# Reading the interface between a minibinder and a SaV-like protein

The target, a SaV-like protein: MANNIEYKYSEAQIMADLMEYINQTYSGHYSQNKFQATEFIIDAGHGDGFCIGNIIKYAQRYGLKNGKNKADLMKIIHYAIICMHKNHYRDDSTSGETEAEFGGTFGR

The starting minibinder, 89 residues long: SVKEELKKEKDKLLELADNPESSEEEIYEQLFKVAQLVAKLDPNSDFAKLKSVDDVREKIKELKEKYPNVPLPIIIKYLALNEVEDALN

Modelled complex:
């Protein structure tokens, strides 16, 4: 046992596999077009609906298309990460700024 | 193989979507060709339900209504990359 936490739900392995899945989405020419489309949809104001809608889509598919497909769960988690990034982690300021200022003219 | 043909036809679709001189009809016809190949690999896919270019047109209309102000090229890229990726895996 490498650590003092005995995970009950394979959390360490699942997180490792998730990172590998995510890293694969950054490879090849598919990544450029996929990021472009996703970021445009988010910037057009549809980010929450896009992410949550896809979570619902793959949740409804799980167990029906190709059985209990691990890839469908990975997509659900990945869209949740994108939504979390958009709503809670995205900041035009880098690590030196802790608060966005808003009033009339605003730049970053 | 069907997988190699699908990759080739998907690339053509993306090129059509990025070309400002492409007509919507050209894009829909190429998307239908891609859908037919996806159907061969995954008969239960949403693309397998598209039986004509008119079905493609209705699918795109639904997406335009869901994502107003998103240009057609972006809708095509999102749709093609997700459905083709699912079929190839």
């Amino acid at each position: 046992m490498a650590n003092n936490i005995e995970y009950k739900y394979s959390e360490a392995q699942i997180m490792a596999d998730l990172m590998e899945y995510i890293n694969q989405t950054y490879s090849g020419h598919y990544s450029q077009n996929k990021f472009q489309a996703t970021e445009f949809i988010i910037d057009a104001g549809h980010g929450d609906g896009f992410c949550i809608g896809n979570i619902i889509k793959y949740a409804q598919r799980y167990g029906l298309k190709n059985g209990k497909n691990k890839a469908d769960l990975m997509k659900i988690i990945h869209y949740a990460i994108i939504c979390m990034h958009k709503n809670h982690y995205r900041d035009d300021s880098t690590s030196g700024e802790t608060e966005a200022e808003f009033g009339g003219t605003f730049g970053r | 193989s069907v997988k190699e043909e699908l990759k080739k036809e998907k690339d053509k679709l993306l090129e059509l979507a990025d070309n400002p001189e492409s007509s919507e009809e050209e894009i829909y016809e190429q998307l239908f060709k891609v859908a037919q190949l996806v159907a061969k690999l995954d008969p239960n896919s949403d693309f397998a339900k598209l039986k004509s270019v008119d079905d493609v047109r209705e699918k795109i209309k639904e997406l335009k209504e869901k994502y107003p102000n998103v240009p057609l090229p972006i809708i095509i890229k999102y749709l093609a990359l997700n459905e083709v990726e699912d079929a190839l895996n």

The site is mostly helical, with a hydrophobic patch (target A37, F40, I41 and F50) and a set of positive charges (target K34, K57, R61, K65 and K75). The binder meets it mainly through helix 4 and the preceding loop.

Computation, not measurement, supplies every structure here and every judgment of whether a mutation strengthens, weakens or maintains binding. Each step starts from the best design so far and is compared with it.

## Step 1

Problem: Binder loop residue Y67 rests against target I41, H46 and F50, P68 makes a backbone hydrogen bond to target H46, and P71 touches target F40. What does Y67→M/P68→T/P71→M do?

Solution: The variant is predicted to bind far worse and is dropped. It cannot be placed reliably on the target. Losing an aromatic ring and two stiffening prolines may loosen the loop, though no single mutation can be blamed.

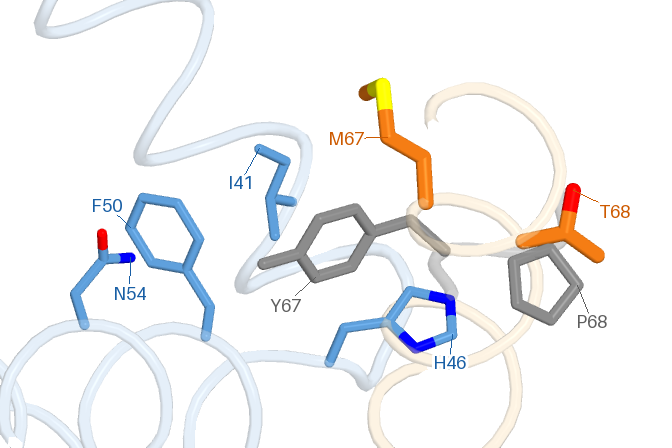
Y67→M/P68→T overlaid on the earlier pose near target I41, H46, F50 and N54, with old side chains gray, new ones orange and target residues blue. Dashes in these pictures mark polar contacts in a single prediction; only those that persist from model to model count as bonds in the text.

## Step 2

Problem: On binder helix 4, K77 hydrogen-bonds to target N33 and Q36, E85 forms a salt bridge with target K34, and L88 has no consistent partner. How does K77→R/E85→Q/L88→R fare?

Solution: Predicted binding is worse, so the starting design stays. The binding mode is uncertain, but added positive charge plausibly suits this basic surface poorly.

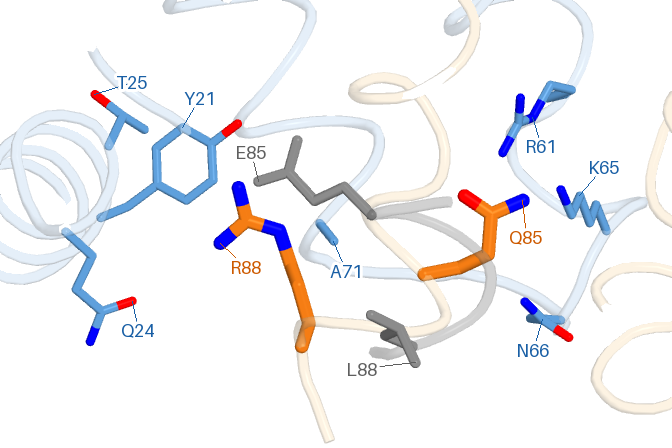
E85→Q/L88→R overlaid on the earlier pose, with target Y21, Q24, R61 and K65.

## Step 3

Problem: Binder K77 bonds to target N33 and Q36, while D86, also on helix 4, pairs with target R61 and K75. What follows from K77→N/D86→N?

Solution: This design is predicted to bind far worse and is set aside. No dependable arrangement emerges. Asparagine cannot form salt bridges and is shorter than lysine, so either position may lose its partners.

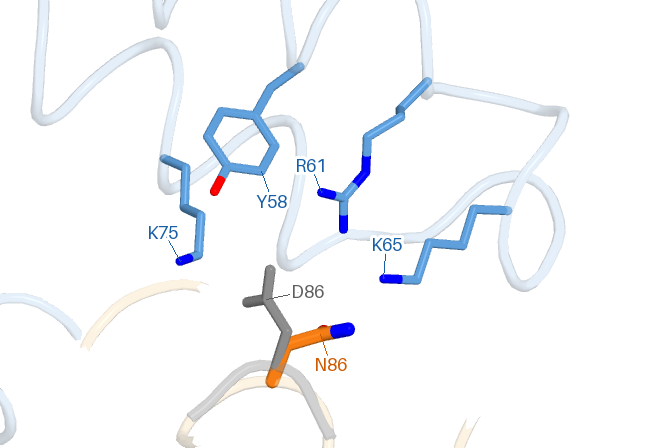
D86→N overlaid on the earlier pose, with target Y58, R61, K65 and K75.

## Step 4

Problem: Binder Y78, on helix 4, contacts target I41 and F50 and hydrogen-bonds to target N54. Neither its neighbor L79 nor K10 on helix 1 has a regular partner. What about K10→L/Y78→L/L79→V?

Solution: The variant is predicted to bind far better, and all three mutations carry forward. L78 nestles against target A37, I41 and F50, while V79 makes no lasting contact. Target Y30 now packs with binder L10 and L14 and hydrogen-bonds to binder D11 and the backbone of K7. Recruiting helix 1 is a likely benefit, although the individual effects cannot be separated.

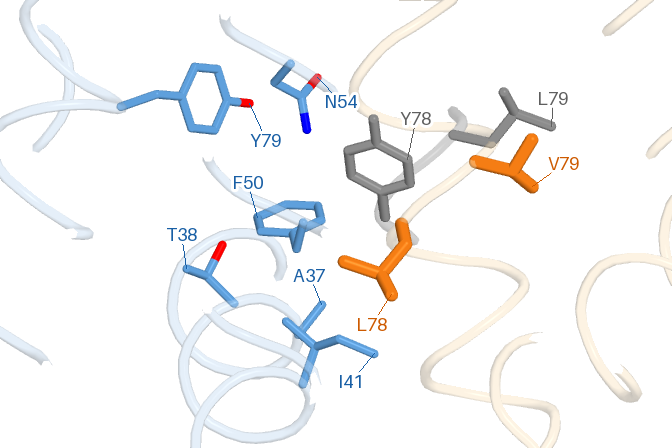
Y78→L/L79→V with target A37, I41, F50 and N54.

## Step 5

Problem: Binder N82 and D86 both hydrogen-bond to target Y58, and D86 now pairs with target K57, R61 and K75. How does N82→Q/D86→R compare?

Solution: It is predicted to bind worse and is discarded. Q82 bonds to target N54 and Y79, R86 pairs with target D72, and binder E83 picks up target R61. However, R86 also lies near R61, and repulsion may outweigh these gains.

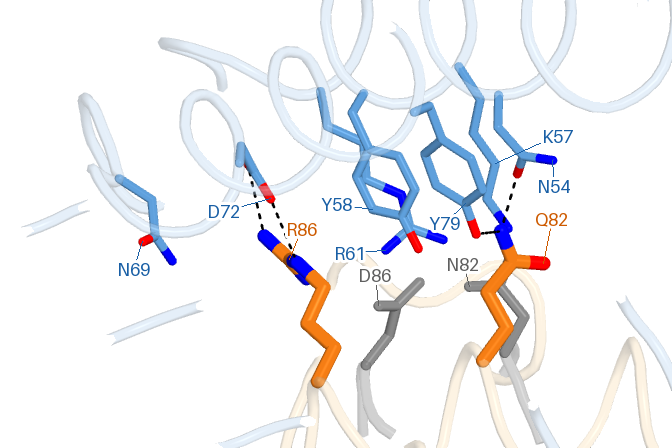
N82→Q/D86→R with target N54, Y58, R61, D72 and Y79.

## Step 6

Problem: Binder loop residue N69 hydrogen-bonds to target H46 and the backbone of A44. I74, on helix 4, touches target Q36, A37 and F40. What happens with N69→W/I74→V?

Solution: Predicted binding is far worse, and neither mutation stays. W69 spreads over target F40, I41, A44 and H46, and V74 retains target A37 and F40. The hydrogen bonds vanish, however, and binder Y67 and V70 lose contacts, suggesting that the bulky ring may disturb its own loop.

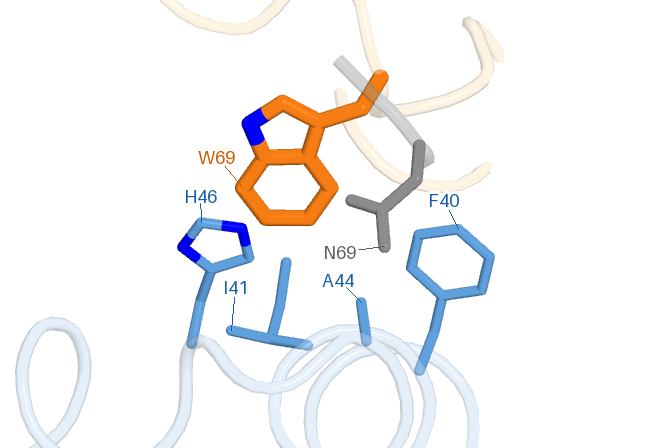
N69→W with target F40, I41, A44 and H46.

## Step 7

Problem: Binder N44 sits in a loop with no stable target contact. Does N44→M matter?

Solution: The variant is predicted to bind better and becomes the best design so far. M44 has no stable partner in this complex either, so contacts do not explain the gain.

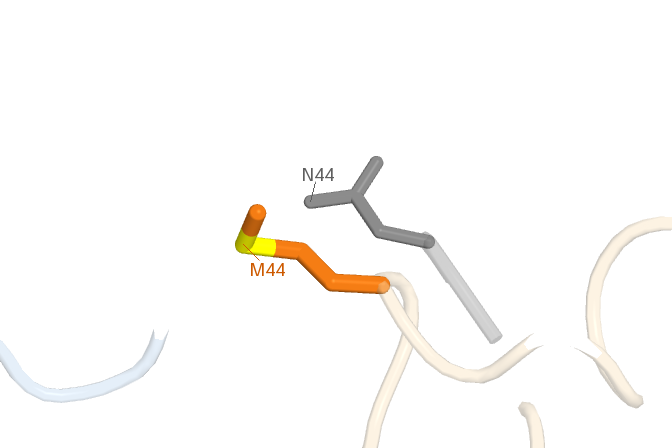
N44→M, with no target residue near enough to draw.

## Step 8

Problem: Binder D11, on helix 1, hydrogen-bonds to target Y30. What is the effect of D11→H?

Solution: Histidine makes predicted binding worse, so D11 remains. H11 only grazes target Y30, and the missing hydrogen bond probably contributes.

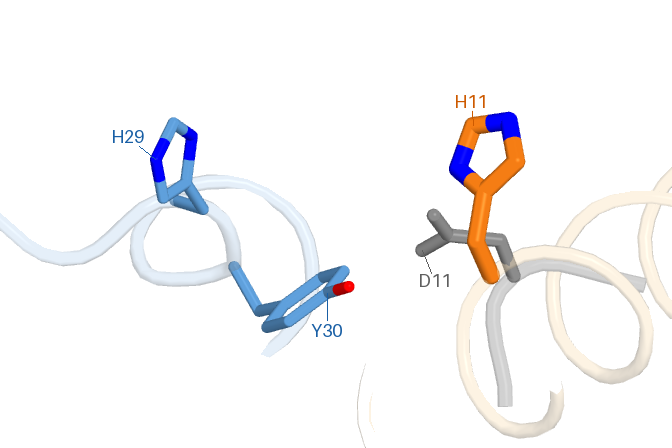
D11→H with target H29 and Y30.

## Step 9

Problem: Binder loop residue D42 pairs with target K65, while D86 bonds to target Y58 and bridges R61 and K75. Where does D42→A/D86→V lead?

Solution: The result is predicted to bind far worse and is dropped. A42 loses its partner, and V86 merely leans on target K75. New contacts from binder D11 and Y67 apparently cannot replace the salt bridges.

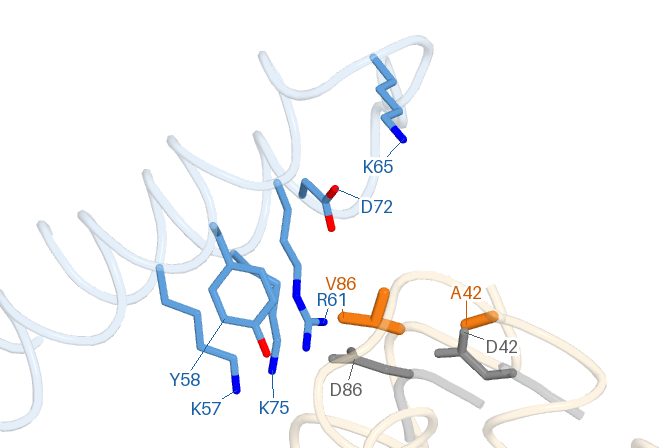
D42→A/D86→V with target Y58, R61, K65 and K75.

## Step 10

Problem: Binder D11 bonds to target Y30, and D86 engages target Y58, R61 and K75. How does D11→E/D86→K fare?

Solution: Binding is predicted to be far worse, and the pair is rejected. E11 shifts to target H29, and binder P68 loses its hydrogen bond to target H46. K86 makes a backbone hydrogen bond to target K65 but sits near target K57 and R61, which probably repel it.

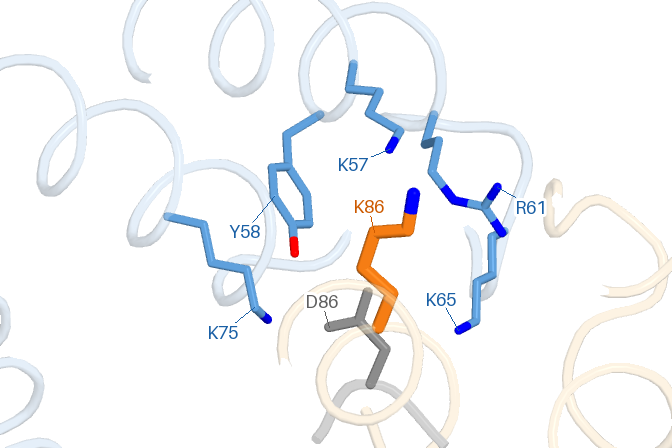
D86→K with target K57, Y58, R61, K65 and K75.

## Step 11

Problem: With binder D11 bonded to target Y30, what does D11→E do alone?

Solution: It is predicted to bind worse and is not kept. E11 bonds to both target H29 and Y30, so the contacts offer no clear explanation, though the shorter aspartate may fit with less strain. The milder loss than in step 10 suggests that D86→K does additional harm there.

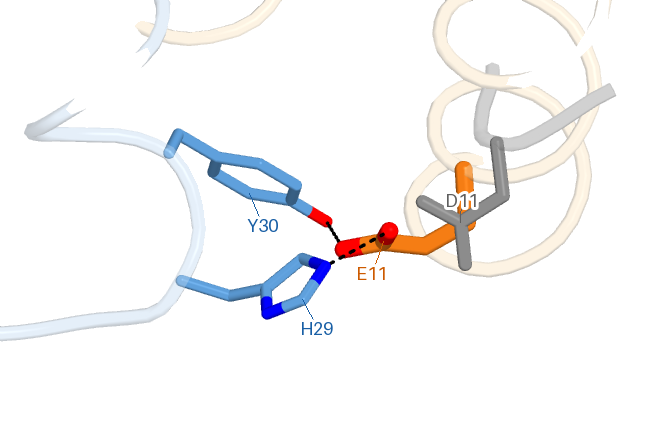
D11→E with target H29 and Y30.

## Step 12

Problem: Binder D18, on helix 1, brushes target N33. On helix 4, L81 lies against target Y30, N33 and K34, and E83 pairs with target K57. What comes of D18→T/L81→S/E83→W?

Solution: The design is predicted to bind far worse and is abandoned. Its position on the target is unresolved. Losing both leucine's nonpolar bulk and glutamate's charge is a plausible cause.

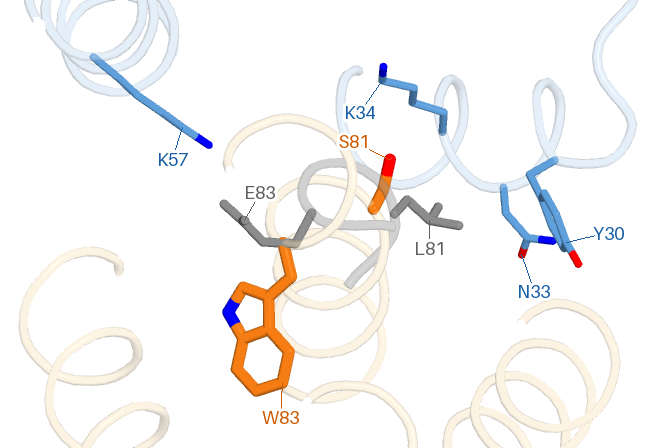
L81→S/E83→W overlaid on the earlier pose, with target Y30, N33, K34 and K57.

## Step 13

Problem: Binder D42 touches target K65 and forms a salt bridge with it. How does D42→V compare?

Solution: Predicted binding is worse, so aspartate stays. V42 makes no persistent contact, and this lone mutation suggests that the salt bridge is useful in itself.

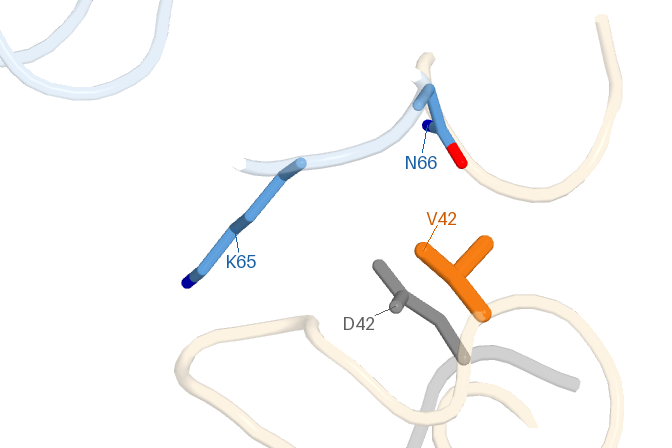
D42→V with target K65 and N66.

## Step 14

Problem: Binder L78 sits against target A37, I41 and F50. What does L78→F bring?

Solution: The variant is predicted to bind about as well, and the best design so far stands. F78 keeps target I41 and F50 but not A37, with small contact changes elsewhere. The patch seems to accept either sizable hydrophobic side chain.

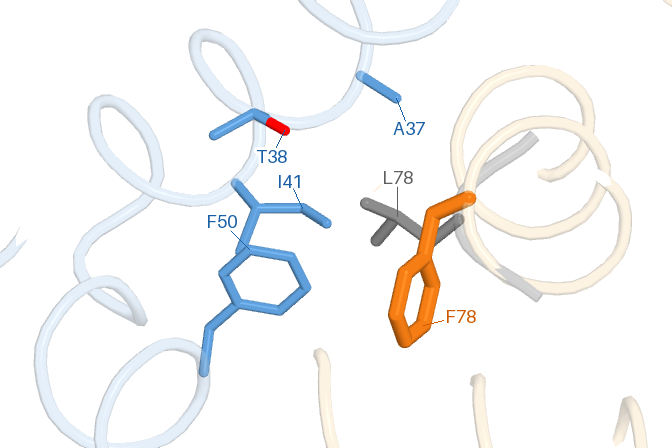
L78→F with target A37, T38, I41 and F50.

## Step 15

Problem: Binder I60, on helix 3, has no regular partner, while L78 contacts target A37, I41 and F50. What happens with I60→M/L78→Y?

Solution: This design is predicted to bind better, and both mutations carry forward. Y78 touches target K34, I41, F50 and T105 and hydrogen-bonds to target Y79. Binder M60, D46 and F47 gather around target loop residue F106, and D46 pairs with target K57. These gains may outweigh contacts lost at binder P68, I74 and K77, but neither mutation can take sole credit.

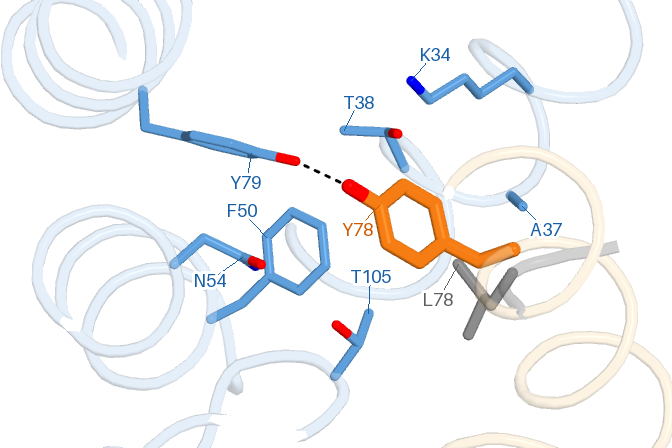
L78→Y with target K34, F50, Y79 and T105.

## Step 16

Problem: Binder P68 touches target H46, Y78 spans the hydrophobic patch and bonds to target Y79, and N82 bonds to target K34, Y58 and K75. What about P68→H/Y78→A/N82→W?

Solution: Predicted binding is far worse, and all three are dropped. H68 hardly reaches target H46, A78 meets only target A37, and W82 lodges against target K34, F35, Y79 and I82, bonding to T38. The binder shifts, and its D46, F47 and K59 leave target F106. Redistributing bulk along helix 4 may be what unseats it.

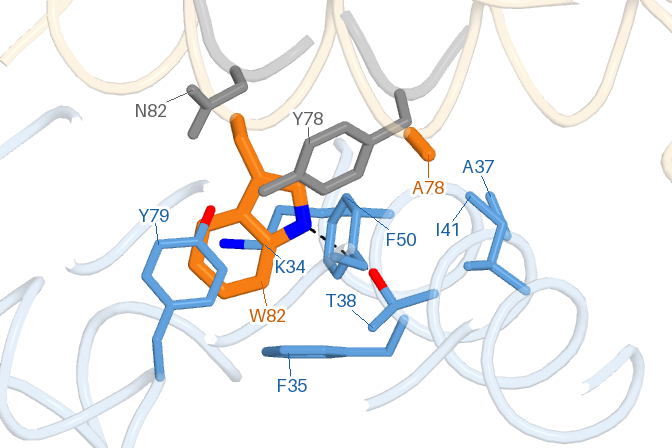
Y78→A/N82→W with target K34, F35, A37, T38 and Y79.

## Step 17

Problem: Binder K59, on helix 3, rests on target F106, P71 on target F40, and Y78 on target K34, I41, F50 and T105. How does K59→F/P71→K/Y78→A fare?

Solution: It is predicted to bind worse and is set aside. F59 and K71 find no lasting partners, and A78 touches only target F50. Binder D46 and F47 release target F106, and D46 loses its salt bridge. Thinner packing at several places probably shares the blame.

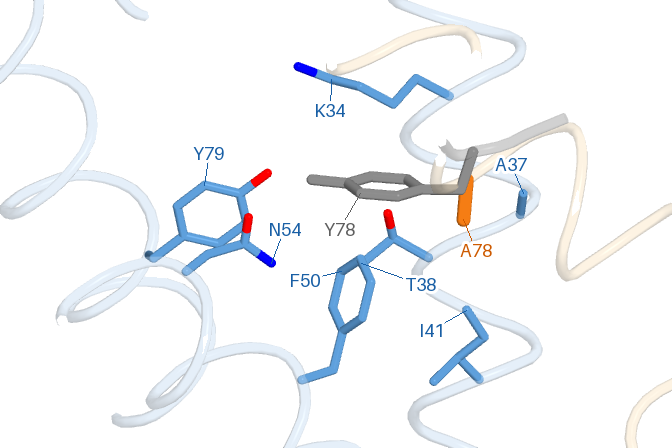
Y78→A with target K34, I41, F50 and Y79.

## What the target wants

The best design overall carries K10→L/N44→M/I60→M/L79→V, with position 78 back at tyrosine, and is predicted to bind far better than the start. In this complex, binder M44 does reach target L64 and K65, and V79 meets target T105 and F106.

Its sequence: SVKEELKKELDKLLELADNPESSEEEIYEQLFKVAQLVAKLDPMSDFAKLKSVDDVREKMKELKEKYPNVPLPIIIKYVALNEVEDALN

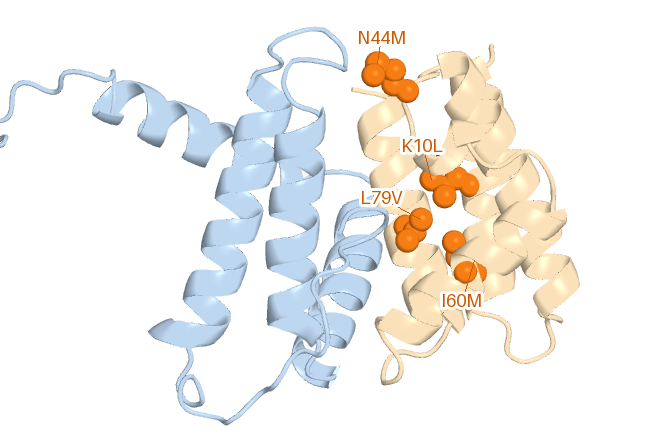
The whole final complex, with the target pale blue, the binder pale orange and side chains that differ from the start as orange spheres.

The predictions favor a large hydrophobic side chain at binder position 78 over target I41 and F50, supported by binder I74 and a loop retaining Y67, P68, N69, V70 and P71. Around target Y30, they favor leucines at binder positions 10, 14 and 81, and aspartate rather than histidine or glutamate at 11. Binder F47, M60 and V79 offer nonpolar surface to target F106, and methionine is preferred to asparagine at binder position 44.

The target's positive charges are best met by acids: binder D42 for K65, D46 and E83 for K57, E85 for K34, and D86 for R61 and K75. The predictions disfavor removing the acid at 42 or 86, placing a positive charge at 86, shrinking 78 or 81, replacing the loop prolines, and putting tryptophan at 69, 82 or 83, although most of these warnings rest on mutations made together.